# Reading a minibinder's interface with a LUD domain-containing protein

The surface that the binder covered on its target, a LUD domain-containing protein, consisted mainly of a β-strand open to backbone pairing and the loops and strands around it. It mixed hydrophobic side chains with charged ones and exposed backbone groups. The 66-residue minibinder met it chiefly with its first strand, its fifth strand and the loop leading into the fifth.

Target sequence: MNGASRTLEEIGFVEYFKESRHHWNNLHKIILEEKDPEKQSQLRKQSALSDYYLGSAHALSETGELVIASNSGSQLPHLAFTSPNIILVVGAQKITSTLEEAIQRLKEYVFPLEDARMKSVGMGGSFISKLLILNHEPSFMGRKVHILLVKEKLGF

Starting binder sequence: QLRDYLFAAVKFSDEGNLLYIRAYKEDDPSTIVYFELDLDTGELVEIDSPFDDDIPVNNGFRIYLV

Computed backbone of the complex, before any changes:
Amino acid sequence: MNGASRTLEEIGFVEYFKESRHHWNNLHKIILEEKDPEKQSQLRKQSALSDYYLGSAHALSETGELVIASNSGSQLPHLAFTSPNIILVVGAQKITSTLEEAIQRLKEYVFPLEDARMKSVGMGGSFISKLLILNHEPSFMGRKVHILLVKEKLGF
Amino acid sequence: QLRDYLFAAVKFSDEGNLLYIRAYKEDDPSTIVYFELDLDTGELVEIDSPFDDDIPVNNGFRIYLV
Repeated sequence: MNGASRTLEEIGFVEYFKESRHHWNNLHKIILEEKDPEKQSQLRKQSALSDYYLGSAHALSETGELVIASNSGSQLPHLAFTSPNIILVVGAQKITSTLEEAIQRLKEYVFPLEDARMKSVGMGGSFISKLLILNHEPSFMGRKVHILLVKEKLGF
Repeated sequence: QLRDYLFAAVKFSDEGNLLYIRAYKEDDPSTIVYFELDLDTGELVEIDSPFDDDIPVNNGFRIYLV
């Protein structure tokens, strides 16, 4: 993780985090003081807007497509459009030969668990609620997508 | 090193210990460069193309070993 800290500093995340800390502390205070549960929920959703999004991707194809599954979809606006800096941690074992294999990996890791759960409650098959595929980030968008590749230590 | 490049494709070596990267610079996307990344050491070496075809896929993403 020493390399991760240096990389995060180089791409500007560390400085962003330091500068935004007061803003987040103040927003946190405002959220805690809001007594209306619906308004508090809306404030929590609004606090997700940021200049940097840090998350993970579920697969990366050899042709460079990023595949992200989401249940709520709350991270997808950041990934697709609103955040100018996207930082995605990806395990090296998640690199697949094709986009179709990337999608199949999601189905193989998610589907058995969700299918068993859905069958236990009498529903049909289970699915990834939302799937985002990022093929390309056009240069004119001014967005930077950073893939932080992490070596898988042992096993498959 | 890789921070100056956007990647277009990645591929494991047969043994799985090396990652091959097809890359380009944002200001010169027609010039393709290939790298070999040692996943254990982080060593990066420019190489001749290890890919079977030359169809470029310019994803516009940056990749880093951490």

Structures and outcomes were computed rather than measured, each effect coming from a comparison of predicted interfaces. Every mutant was made from and judged against the parent, meaning the best design up to that point.

## The loop before the fifth strand

F61R replaced the binder's Phe61, whose ring lay among the target's Leu66, Leu134, Val145 and Ile147 and against its loop from Asn135 to Glu137. The replacement was predicted to weaken binding. The mutant could not be placed reliably on the target, so it had no new contacts to read, but burying a charge among hydrophobic side chains was probably costly.

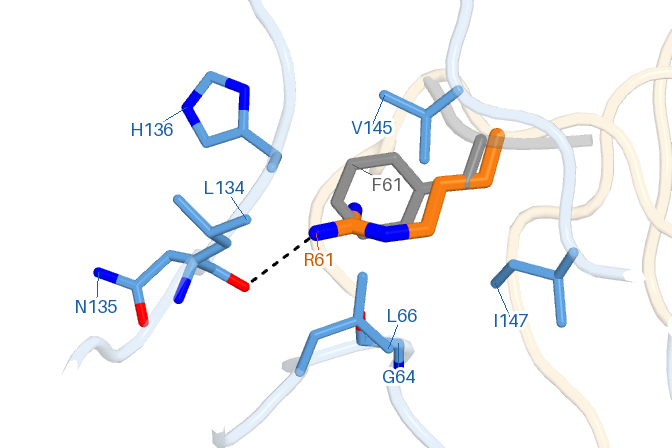
F61R is shown with the old side chain in gray, the new one in orange and target residues, including Leu66, Leu134, Val145 and Ile147, in blue. In every panel, a dashed line is a polar contact in that particular model; only those that persist from model to model count as bonds in the text.

F61E put a negative charge in place of the same ring. Predicted binding weakened again, and the binder's position was uncertain. Since both charges fared poorly, the likely problem was the loss of a hydrophobic group, whatever the sign of its substitute.

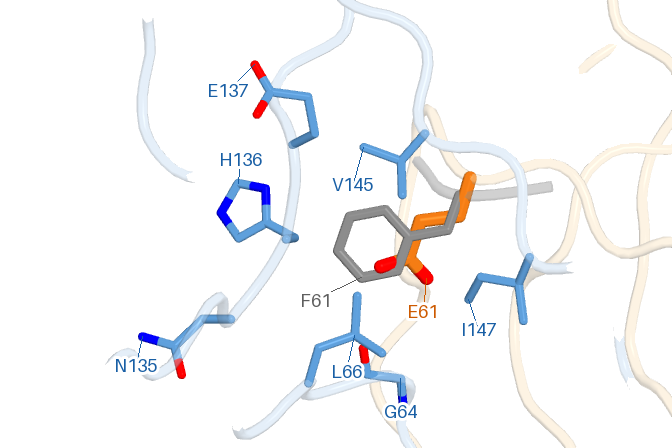
F61E is shown near the target's Leu66, His136, Glu137, Val145 and Ile147.

## The first strand and the nearby loop

A9H enlarged the binder's Ala9, which only grazed the target's Glu62. Predicted binding was essentially unchanged, and the parent was kept. His9 rested against the target's Thr63, and the binder's Tyr64 gained contact with the target's Leu148, but these additions apparently counted for little.

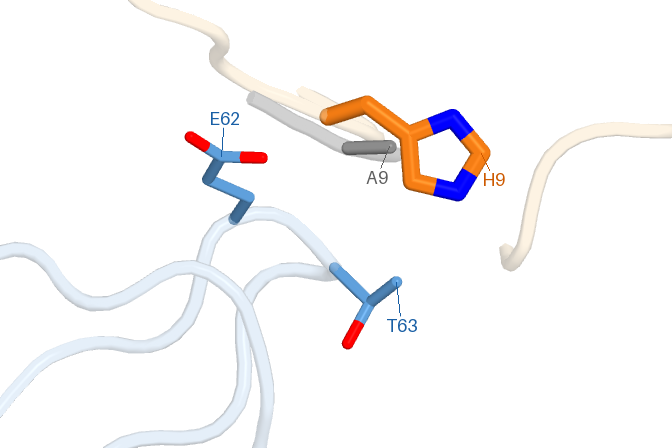
A9H is shown beside the target's Glu62 and Thr63.

F61V exchanged the binder's ring in the pocket around the target's Leu66 and Ile147 for a small, branched hydrocarbon. This was predicted to weaken binding, and no dependable arrangement of the complex emerged. Hydrophobic character alone seemed insufficient, perhaps because valine could not fill the space.

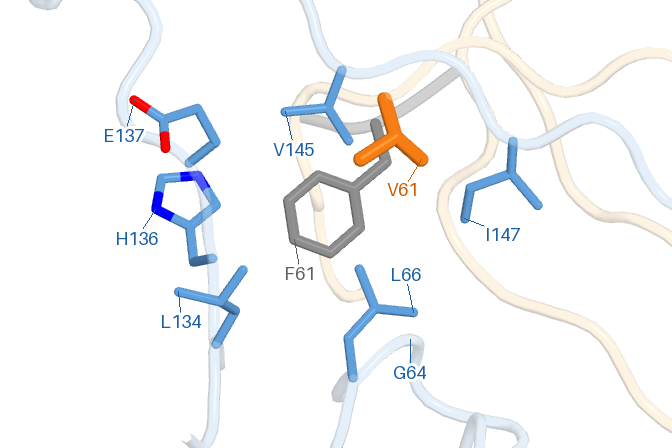
F61V is shown with the target's Leu66, Leu134, Val145 and Ile147.

F61Y kept the ring that occupied this pocket and added a hydroxyl. Even that modest replacement weakened predicted binding and left the docking unresolved. A buried hydroxyl needs room and a hydrogen-bond partner, and the pocket may have lacked either one.

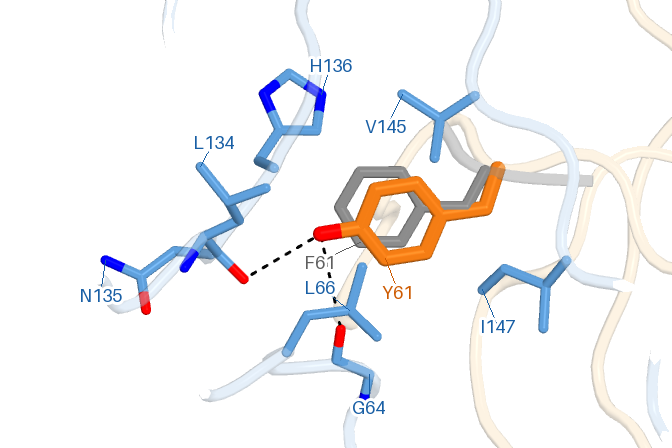
F61Y is shown among the target's Leu66, Leu134, His136, Val145 and Ile147.

V10A+K11E+D40E altered the binder's first strand and a separate loop. Val10 had shared a backbone hydrogen bond with the target's Glu62 and touched its Ile95, Lys11 had leaned on the same glutamate, and Asp40 had formed a salt bridge with the target's Lys151. The combination was predicted to weaken binding. No trustworthy placement was found. Lost packing at position 10 or charge repulsion at position 11 could have contributed, though the effects could not be separated.

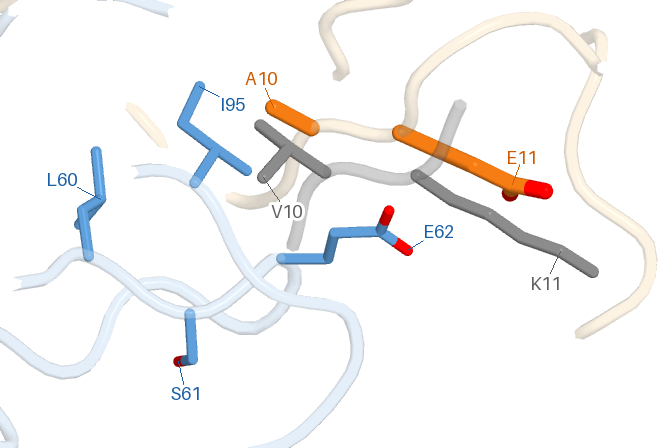
V10A and K11E are shown near the target's Leu60, Ser61, Glu62 and Ile95.

R3K+L19I+F61R changed the binder's Arg3, which had a salt bridge to the target's Glu10, its Leu19, which touched the target's Ile95, and its pocket residue Phe61. Modelled binding weakened, with no clear docking position. F61R had done the same alone, so this mutant revealed little about the two conservative replacements.

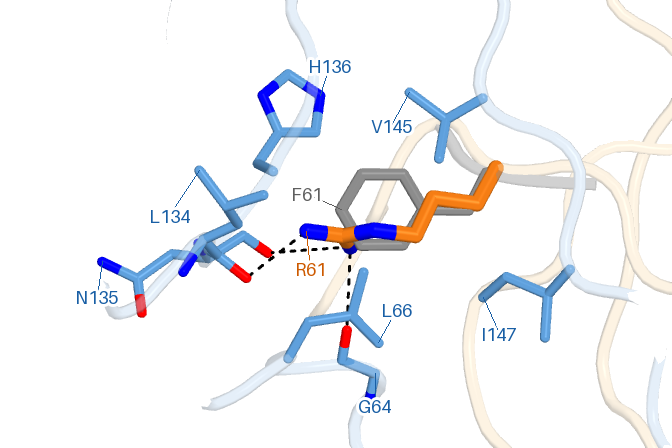
F61R from this combination is shown with the target's Leu66, Leu134, Val145 and Ile147.

In E26P+N59H+R62Q, the binder's Glu26 had made no lasting contact with the target. Its Asn59 had hydrogen-bonded to the backbone of the target's Thr63, Asn135 and Glu137, while its Arg62 had lain against the target's Lys144 and His146 and paired with that strand. Together the replacements were predicted to weaken binding. The complex was too uncertain to show whether the proline's rigidity or either interface change was responsible.

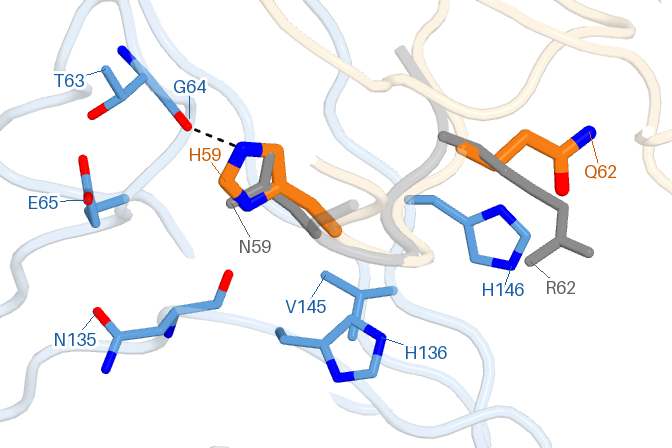
N59H and R62Q are shown near the target's Thr63, Gly64, Asn135, Val145 and His146.

G60Y added a large ring at the binder's Gly60, which had only brushed the target's His136 and Glu137. The prediction was for weaker binding, without a well-defined complex. Glycine permits backbone angles that other residues resist, so tyrosine may have distorted the loop or simply crowded it.

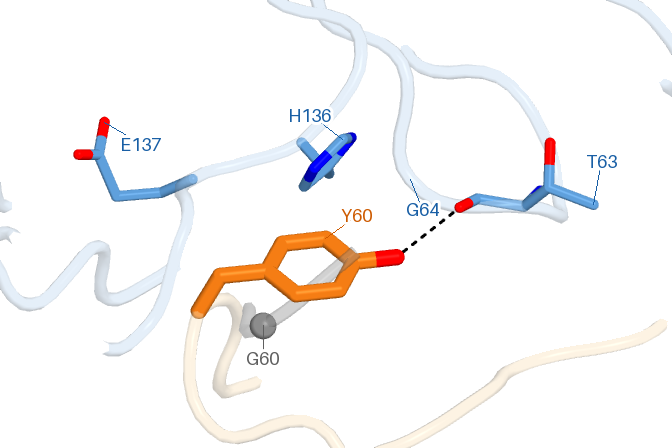
G60Y is shown with the target's Thr63, Gly64, His136 and Glu137.

A9R placed a long, positive side chain at the binder's Ala9, just within reach of the target's Glu62. It was predicted to strengthen binding, and this mutant became the parent. Arg9 made only glancing contact with the target's Glu62 and Thr63. The binder's Tyr64 reached the target's Leu148, but that had also happened with A9H, so the contacts did not explain the gain. Longer-range attraction to the glutamate was one possibility.

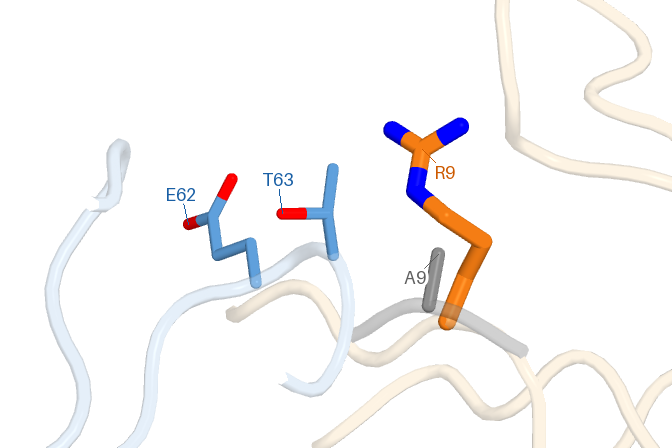
A9R is shown beside the target's Glu62 and Thr63.

## The fifth strand and its neighbours

I63K introduced a charge at the binder's Ile63, which had rested on the target's Ile147 and Leu149. Predicted binding weakened relative to the new parent. Lys63 kept only the Ile147 contact, and the binder shifted: its Phe7 moved from the target's Gly64 and Ile147 to Leu149, and the backbone hydrogen bond with the target's Glu62 passed from the binder's Val10 to its Phe12. Lysine probably covered this hydrophobic patch less well than isoleucine.

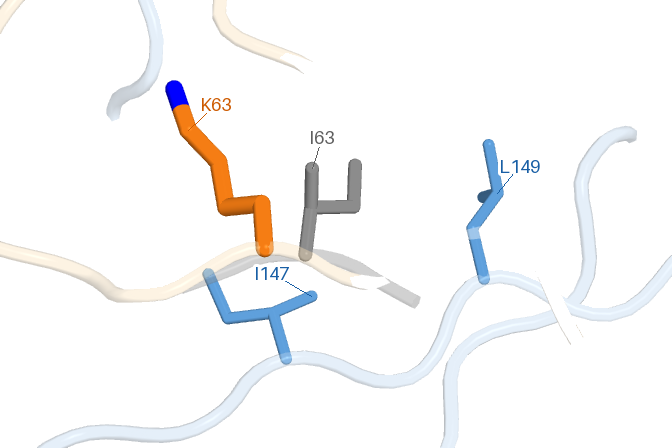
I63K is shown with the target's Ile147 and Leu149.

K11L+L19H+R62Y replaced binder residues that had touched, respectively, the target's Glu62, its Ile95, and its Lys144 and His146. Arg62 had also held its positive charge close to that of the target's Lys144. This mutant was predicted to weaken binding greatly, and its placement was unreliable. Any relief of repulsion was apparently outweighed, although no single replacement could be blamed.

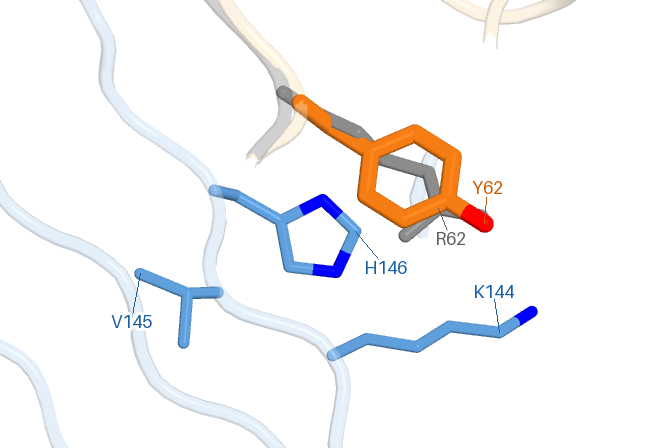
R62Y is shown next to the target's Lys144, Val145 and His146.

I63T put a smaller, polar side chain where the binder's Ile63 met the target's Ile147 and Leu149. Binding was predicted to weaken, and the mutant had no settled position. Threonine suits β-strands well, so this result and I63K both suggested a need for hydrophobic bulk here.

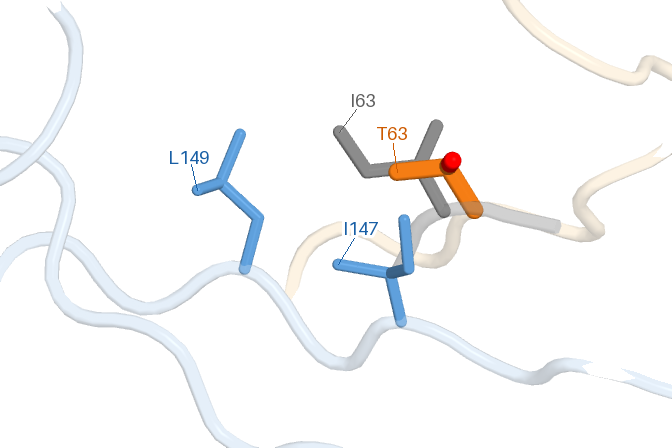
I63T is shown with the target's Ile147 and Leu149.

## The target's loops and the interface rim

N59T shortened the binder's Asn59, whose side chain had hydrogen-bonded to the backbone of the target's Thr63 and Asn135. Computed binding strengthened, and N59T joined A9R in the parent. Thr59 gave up those bonds but kept its contact with the target's Gly64 and its backbone bond to Glu137. Farther away, the binder's Tyr64 traded the target's Leu148 for Thr7, and the binder's Val66 met the target's Gly3 and Ala4.

The local contacts offered no clear explanation. Branched threonine may have steadied the loop, and the lost hydrogen bonds may have been worth little, since polar groups must shed water to form them.

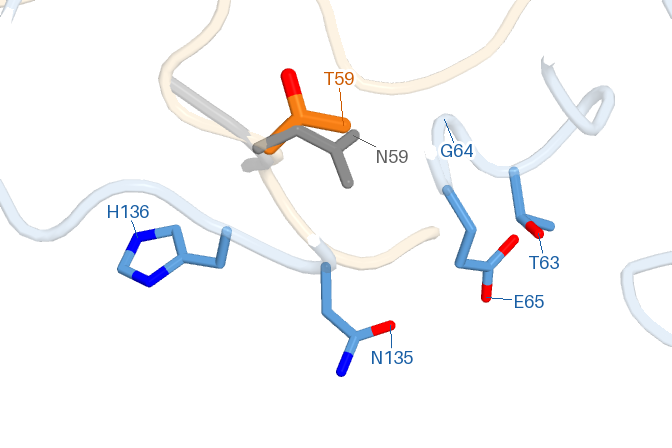
N59T is shown near the target's Thr63, Gly64, Glu65, Asn135 and His136.

F12Y+P56A+V57R changed the binder's Phe12, which lay on the target's Ile95, its Pro56, which had no consistent contact, and its Val57, which skimmed the target's Thr63. The set was predicted to strengthen binding, and all three replacements were carried forward.

Tyr12 packed against the target's Ala92 and Ile95 and hydrogen-bonded to their backbone. Arg57 formed a salt bridge with the target's Glu65 and bonded to the backbone of Thr63 and Asn135, the target residues that N59T had released. The binder's Val10 also gained contact with the target's Ile95, and its Tyr64 with the target's Leu148. Both the tyrosine and the arginine plausibly helped by bringing hydrogen-bond donors to available acceptors, but none of the replacements was tested alone.

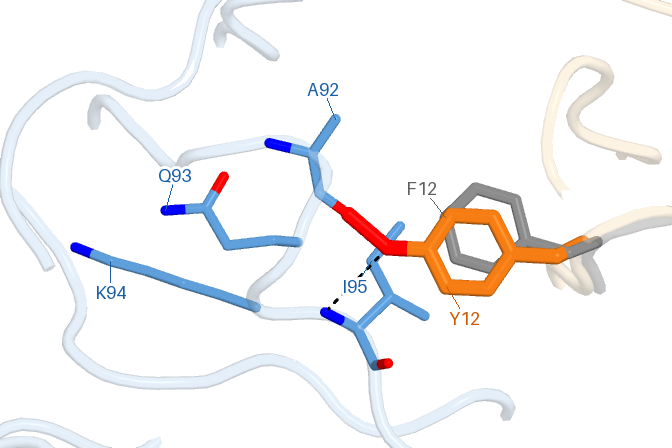
F12Y is shown with the target's Ala92, Gln93, Lys94 and Ile95.

L37F+I55D+L65A involved the binder's Leu37, which had no stable target contact, its Ile55, which lightly touched the target's Thr63, and its Leu65, which sat against the target's Leu149. Predicted binding weakened, so the parent stayed. Phe37 reached the target's Lys151, and the binder's Leu19 and Leu39 reached the target's Ala92. However, Asp55 made no steady contact, Ala65 scarcely met Leu149, and the binder's Arg57 and Thr59 lost some packing. The losses along the fifth strand and its preceding loop probably outweighed the gains.

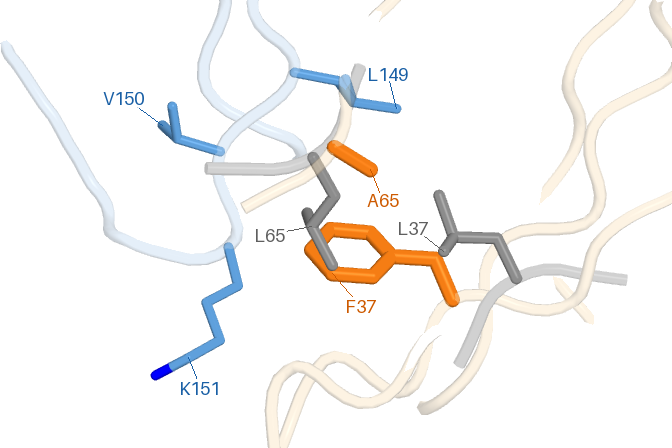
L37F and L65A are shown near the target's Leu149, Val150 and Lys151.

L37F alone enlarged the binder's Leu37, which lay off the interface. It left predicted binding about the same and was not kept. This time Phe37 formed no persistent contact with the target. That suggested the previous loss involved I55D, L65A or their combination with the ring.

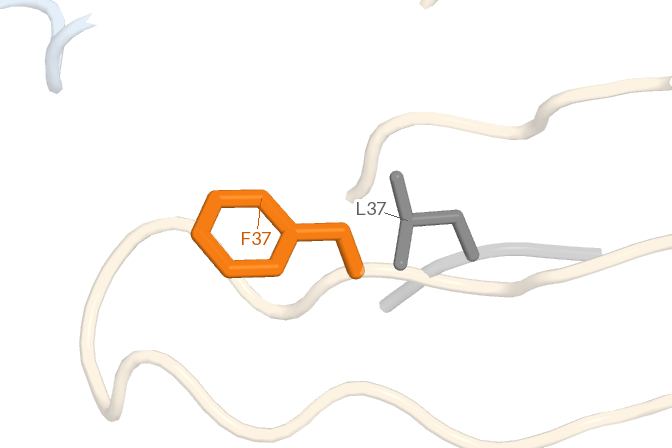
L37F is shown with no target residue close enough to be drawn.

T59H put a ring at the binder's Thr59, which had touched the target's Gly64 and bonded through its backbone to the target's Glu137. The replacement was predicted to weaken binding sharply and was discarded. His59 kept those contacts and hydrogen-bonded to the backbone of the target's Thr63 and Asn135, while the binder's Val66 picked up the target's Val14 and Phe17. Meanwhile the binder's Arg57 lost its hydrogen bond to Thr63 and its packing against the target's Thr63 and Glu65. Histidine seemed to compete with the arginine for a site that the smaller threonine had left open.

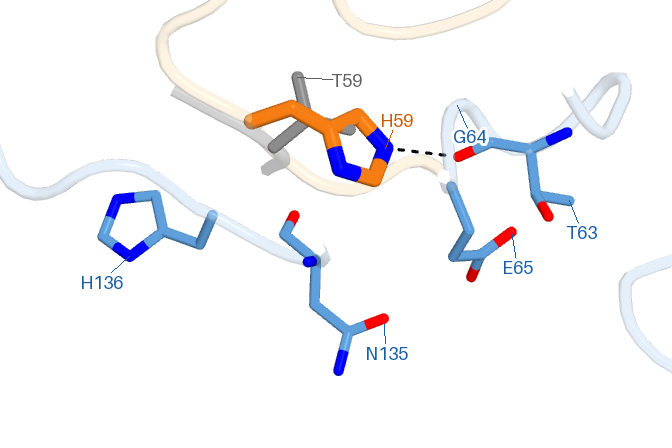
T59H is shown near the target's Thr63, Gly64, Glu65, Asn135 and His136.

## The whole interface

The best design carried A9R+F12Y+P56A+V57R+N59T. Together these replacements were predicted to strengthen binding greatly over the starting design, and the interface was modelled with confidence.

Final binder sequence: QLRDYLFARVKYSDEGNLLYIRAYKEDDPSTIVYFELDLDTGELVEIDSPFDDDIARNTGFRIYLV

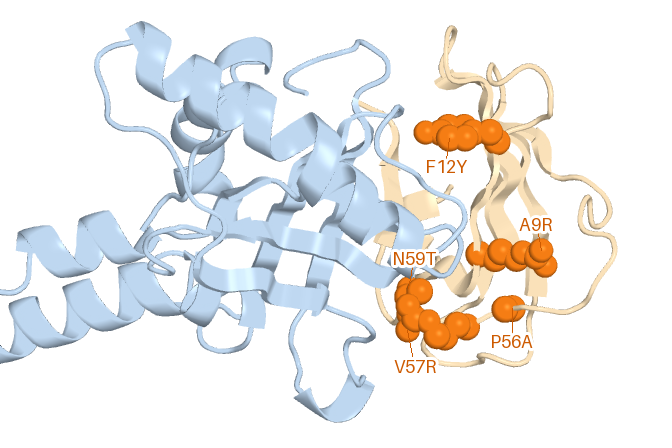
The final complex is shown with the target in pale blue, the binder in pale orange and the side chains that differ from the start as orange spheres.

The predictions favored a binder whose residues 62 to 66 paired through their backbone with the target's Val145, Ile147 and Leu149. Hydrophobic side chains covered that junction, with the binder's Phe7, Ile63 and Leu65 over the target's Ile147 and Leu149, and its Tyr64 against the target's His146 and Leu148. The adjoining pocket favored phenylalanine at binder position 61 over every alternative tried.

Around this core, the predictions favored arginine at binder position 9, glycine at 60 and compact threonine at 59. As part of one combined change, they also favored arginine at 57, reaching the target's Glu65 and nearby backbone, and tyrosine at 12, which joined the binder's hydrophobic Val10 and Leu19 around the target's Ile95. They argued against a charge, an added hydroxyl or a small side chain at 61, a polar or charged residue at 63, and a bulky ring at 59 or 60.